# Designing a nanobody against phosphoglycolate phosphatase

The target, phosphoglycolate phosphatase from Bacillaceae: MVKKQEFPIVFDLDGTLFDCKELTNQTFPLVIDRLSEKYGEQLEIKRFEQYEHFLGTVTEDIFAEILPGAGREIVNEAEQLLIEVEEELIPKAGKLFRGVEETLQTLRSQGFPLFIASNGSKEYVDFVLQDFEIHGFFEGVFSAGGQGTKTKSDLVAALMKNHGYTERGIMVGDRHSDMEAGTNSGLMTVGCTYGFGDEKEIGDADVKISAISELLDVVREIEEK

The starting binder, a nanobody: QVQLQESGGGLVQPGGSLRLSCAASGFNIRLGTMSWVRQAPGEGREWVSSILGSRARTYYADSVKGRFTIARDNVKNTLYLLMDSLKSDDTAVYYCARGYYGNSDGSWGQGTQVTVSS

Numbering is sequential along each chain, not an antibody scheme. The target site is largely helical and acidic (E84, E87, E123, D126, D131), with nonpolar surface at F127 and on a strand carrying V141 and F142.

All structures and binding effects here are computed, not measured. Each step makes replacements in the template, the best binder so far, and is judged against it.

## Step 1: R30Y + G53H + R55Y

In CDR1, R30 forms a salt bridge with target E84. In CDR2, G53 grazes target E87 and F127, and R55 grazes E87 and E88. The prediction flags a possible large affinity loss.

No reliable pose emerges. Removing two arginines beside acidic residues plausibly costs attraction, though H53 may also crowd the site. The template stays.

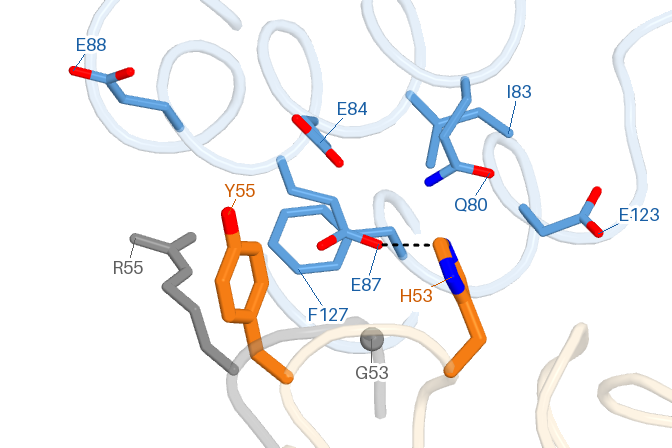
G53H and R55Y near target E87, E88 and F127, with old side chains gray, new ones orange and target residues blue. In every panel, a dashed line is a polar contact in that particular model; a bond that most other predictions lack is treated as absent in the text.

## Step 2: Y100F

Y100 in CDR3 rests against target D126, Q130 and H135. When the variant's binding is modelled, the result is a gain over the template.

F100 keeps the same partners, so the contacts do not explain the gain; perhaps the hydroxyl was costly to bury. Y100F is carried forward.

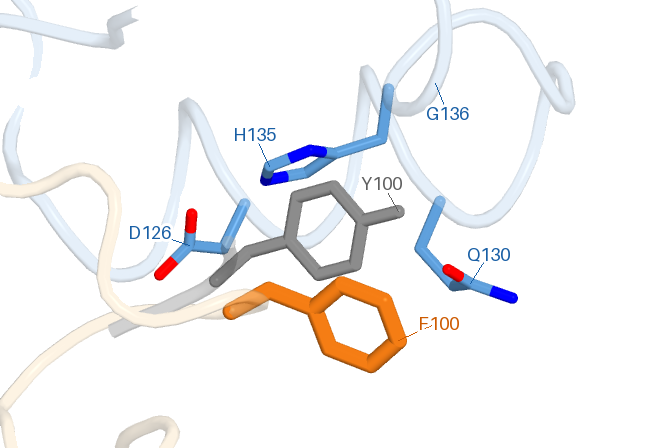
Y100F beside target D126, Q130 and H135.

## Step 3: S107R

The binder is changed at S107, a CDR3 residue with no lasting target contact. What follows for predicted binding is no net effect.

R107 finds no partner either, which probably leaves its charge of little use. It is not kept.

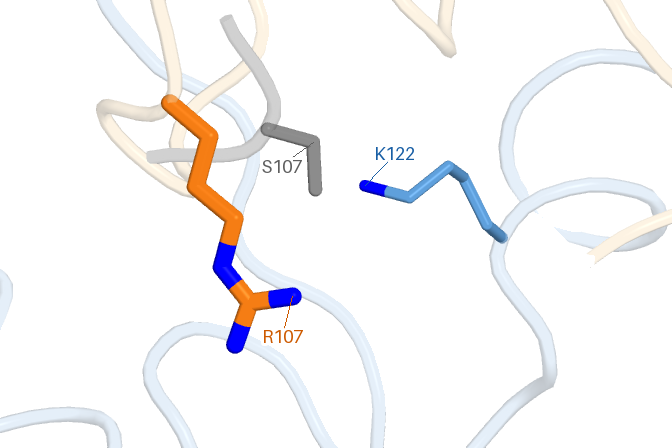
S107R with target K122.

## Step 4: R55S + S104A

Binder R55 brushes target E87, and S104 in CDR3 brushes target V141. This pair is flagged for a possible steep fall in computed affinity.

The variant cannot be placed reliably and is dropped. As in step 1, R55 is removed, hinting that its charge matters, but neither step isolates it.

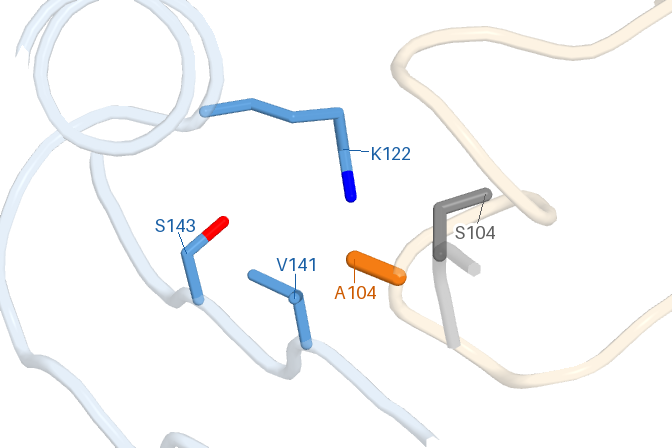
S104A near target K122 and V141, with the variant laid onto the earlier pose.

## Step 5: S54G + N103D

S54 in CDR2 hydrogen-bonds to target E87 through both backbone and side chain, while N103 in CDR3 lies against target V141. Modelled binding shows a gain over the template.

G54 keeps the backbone bond, and D103 only skims target Q147. Binder R55 and R57 now settle against E87, and W47 against target H135, although binder R98 loses a salt bridge to target E123. Glycine may let CDR2 fit more closely, but the credit cannot be divided. Both replacements are kept.

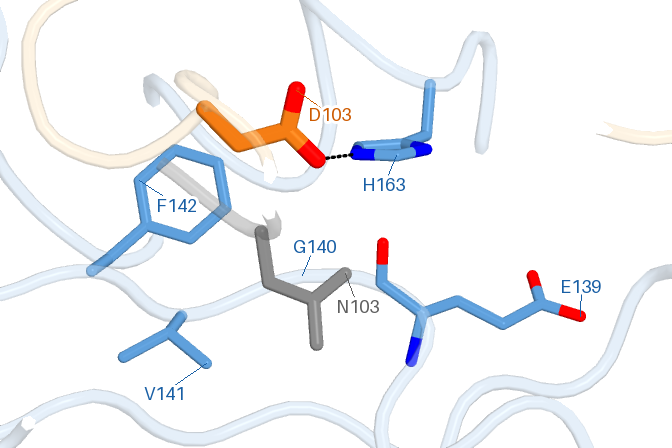
N103D near target V141 and F142, with the old binder laid onto the new pose.

## Step 6: Y59Q + D103M

The changes fall on CDR2's Y59, which leans on target Q130, and on binder D103, just touching target Q147. What follows is severe impairment of predicted binding.

Without a dependable pose, the lost ring and the lost charge are both candidate causes. The template stands.

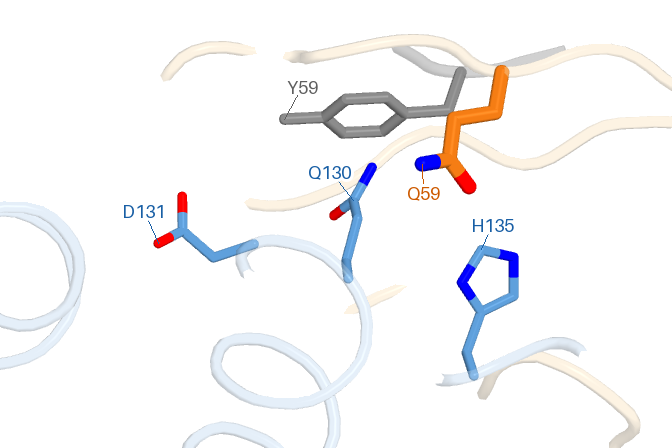
Y59Q near target Q130, D131 and H135.

## Step 7: G99R

G99 in CDR3 makes glancing contact with target K122 and D126. The prediction flags a possible large loss of affinity.

No convincing complex is found, and glycine stays. Arginine may be too long for this space, or be repelled by K122 despite the neighbouring aspartate.

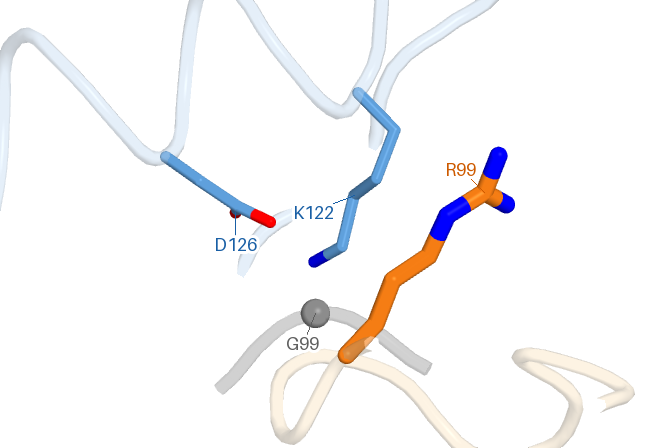
G99R beside target K122 and D126.

## Step 8: G54K + R57K

In CDR2, the G54 backbone bonds to target E87, while R57 lies against E87 and forms salt bridges with it and D131. Computed binding falls far below the template's.

K54 keeps the backbone bond and gains a salt bridge to target E84, but K57 holds no steady contact. Lysine probably cannot span two carboxylates as arginine's broad guanidinium group does. Neither replacement is kept.

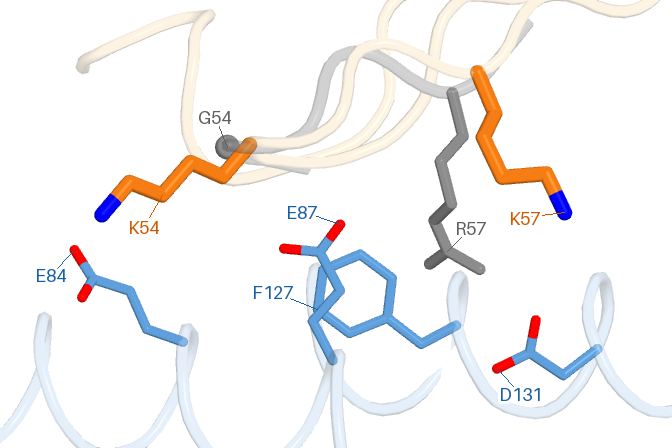
G54K and R57K with target E84, E87 and D131.

## Step 9: S104I

The binder is changed at S104, which now sits against target F142. Predicted binding is about the same.

I104 also meets F142, but binder W47 and Y101 lose contacts with target H135, possibly offsetting any hydrophobic benefit. Serine stays.

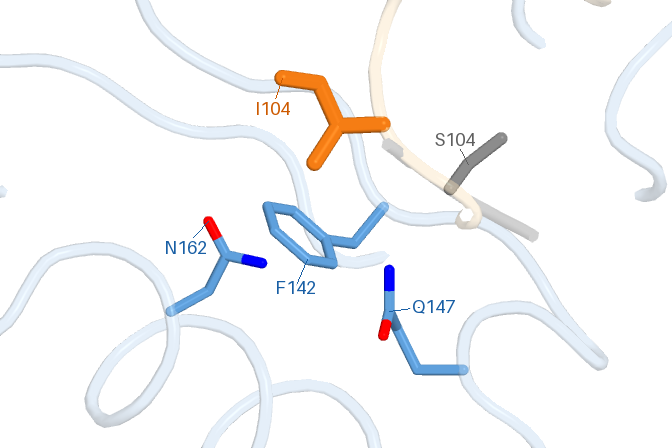
S104I near target F142, Q147 and N162, with the old binder laid onto the new pose.

## Step 10: T33K + D105N

T33 in CDR1 rests on target D126, and D105 in CDR3 lightly touches target K122 and Q147. The flag here is a possible loss of predicted affinity.

K33 still meets D126 and hydrogen-bonds to target Q130, while N105 contacts target F142. However, binder W47 and Y101 lose contacts with target H135, and R57 loses its packing against target E87. The new contacts apparently fail to repay these losses, so the template stays.

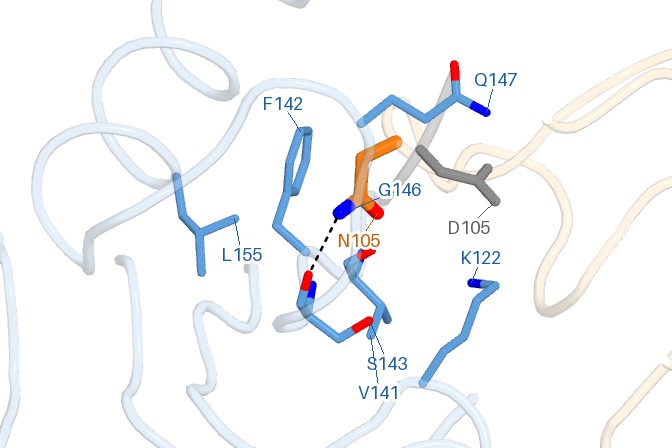
D105N near target K122, F142 and Q147.

## Step 11: N28P + G99I + Y101L

N28 in CDR1 has no stable partner. In CDR3, G99 grazes target K122 and D126, and Y101 hydrogen-bonds to the backbone of target H135 and F138. Modelling the variant's binding gives a gain over the template.

The pose shifts: P28 meets target Q80, I99 skims K122, and L101 lies against H135. Binder Y59 gains a hydrogen bond to target Q130, and R98 a salt bridge to target E123. These additions may outweigh binder R55's lost salt bridge to target E87 and binder D103's approach to the like-charged target D126. All three replacements are carried forward, so position 99 need not be glycine.

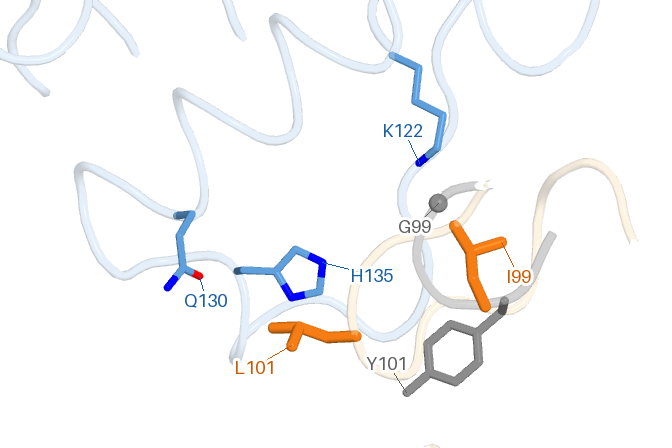
Y101L and G99I near target K122, Q130 and H135, with the old binder laid onto the new pose.

## Step 12: D105H + G106T

CDR3 is changed at D105, now against target F142 and hydrogen-bonded to H163, and at G106, which brushes target G146 and Q147. Sharp impairment of binding is predicted.

No trustworthy pose results. Histidine may break the H163 bond, or threonine may strain a turn that needs glycine. Both are discarded.

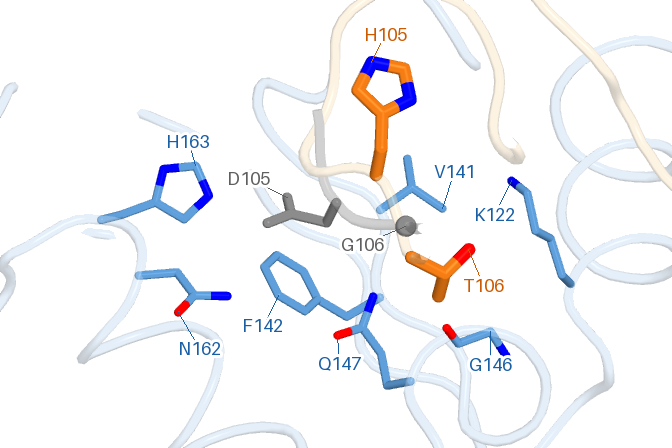
D105H and G106T near target F142, Q147 and H163, with the variant laid onto the earlier pose.

## Step 13: Y59W

Binder Y59 both packs against and hydrogen-bonds to target Q130. The prediction flags this replacement as possibly neutral for affinity.

W59 keeps the packing without the hydrogen bond, and binder R55 regains its salt bridge to target E87. An aromatic face may be the main requirement here. Tyrosine stays.

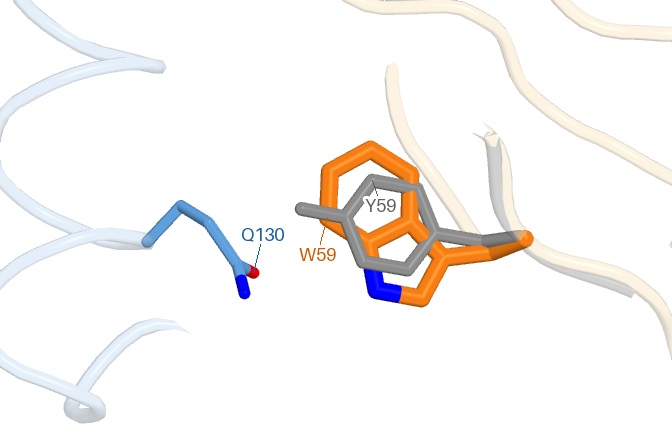
Y59W beside target Q130.

## Step 14: P28T + L101Y

Binder P28 rests on target Q80, and L101 on target H135. Computed binding shows a loss relative to the template.

T28 has no steady contact. Y101 still meets H135, but binder D103 loses a hydrogen bond to that residue while moving away from target D126. This suggests that P28, L101 or both contributed in step 11, and both remain.

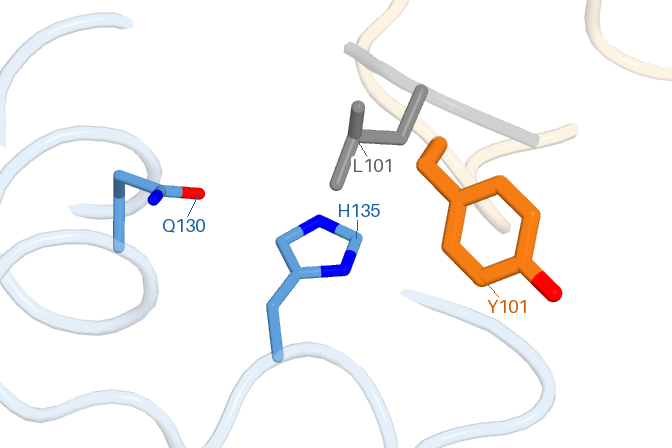
L101Y near target Q130 and H135.

## Step 15: T33N

The binder is changed at T33, now in light contact with target K122, E123 and D126. What follows is a large predicted impairment.

There is no reliable pose, and such faint contacts do not explain the loss. Threonine's small, branched shape may support the loop. It is retained.

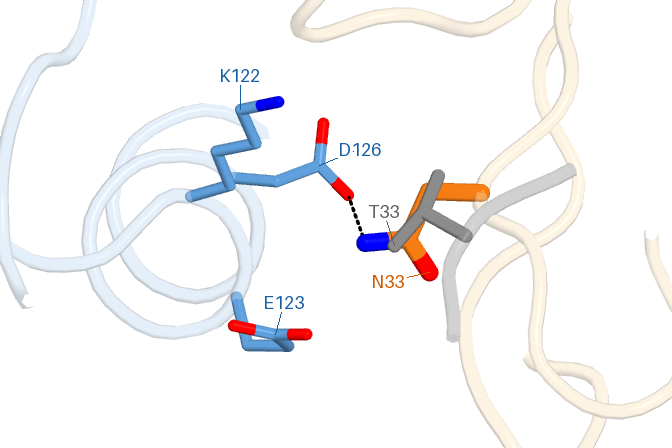
T33N near target K122, E123 and D126.

## The resulting design

The best design comes from step 11 and carries N28P + S54G + G99I + Y100F + Y101L + N103D. It is predicted to bind far better than the starting nanobody, with a confidently modelled interface.

Its sequence: QVQLQESGGGLVQPGGSLRLSCAASGFPIRLGTMSWVRQAPGEGREWVSSILGGRARTYYADSVKGRFTIARDNVKNTLYLLMDSLKSDDTAVYYCARIFLGDSDGSWGQGTQVTVSS

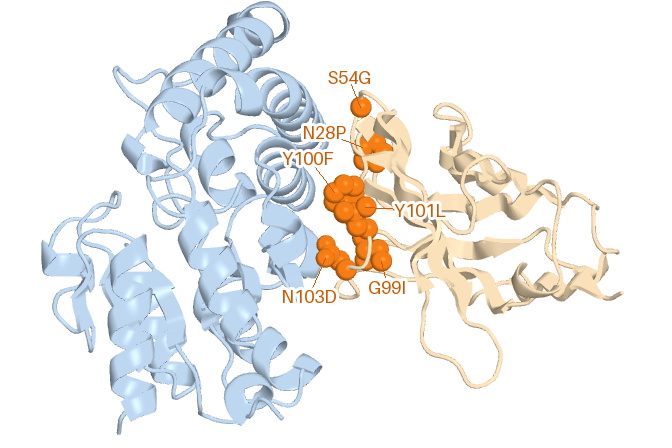
The final complex, with the target pale blue, the binder pale orange and side chains that differ from the start as orange spheres.

## What this target wants

The predictions favor arginines facing the acidic helices: binder R30 at target E84, R55 at E87 and E88, R57 between E87 and D131, and R98 at E123. Glycine suffices at binder position 54, whose backbone bonds to E87.

They also favor nonpolar and aromatic packing: binder P28 and L31 at target Q80, L52 at F127, tyrosine or tryptophan at position 59 against Q130, and F100 and L101 at H135. Only Y100F shows a gain in isolation. Binder D103 and D105 add hydrogen bonds to target H135 and H163.

Positive charge is not rewarded everywhere: arginine does nothing at binder position 107 and is strongly disfavored at 99. The predictions also argue against replacing binder T33 and, on evidence from combined replacements only, against giving up R30, R55, R57 or D105.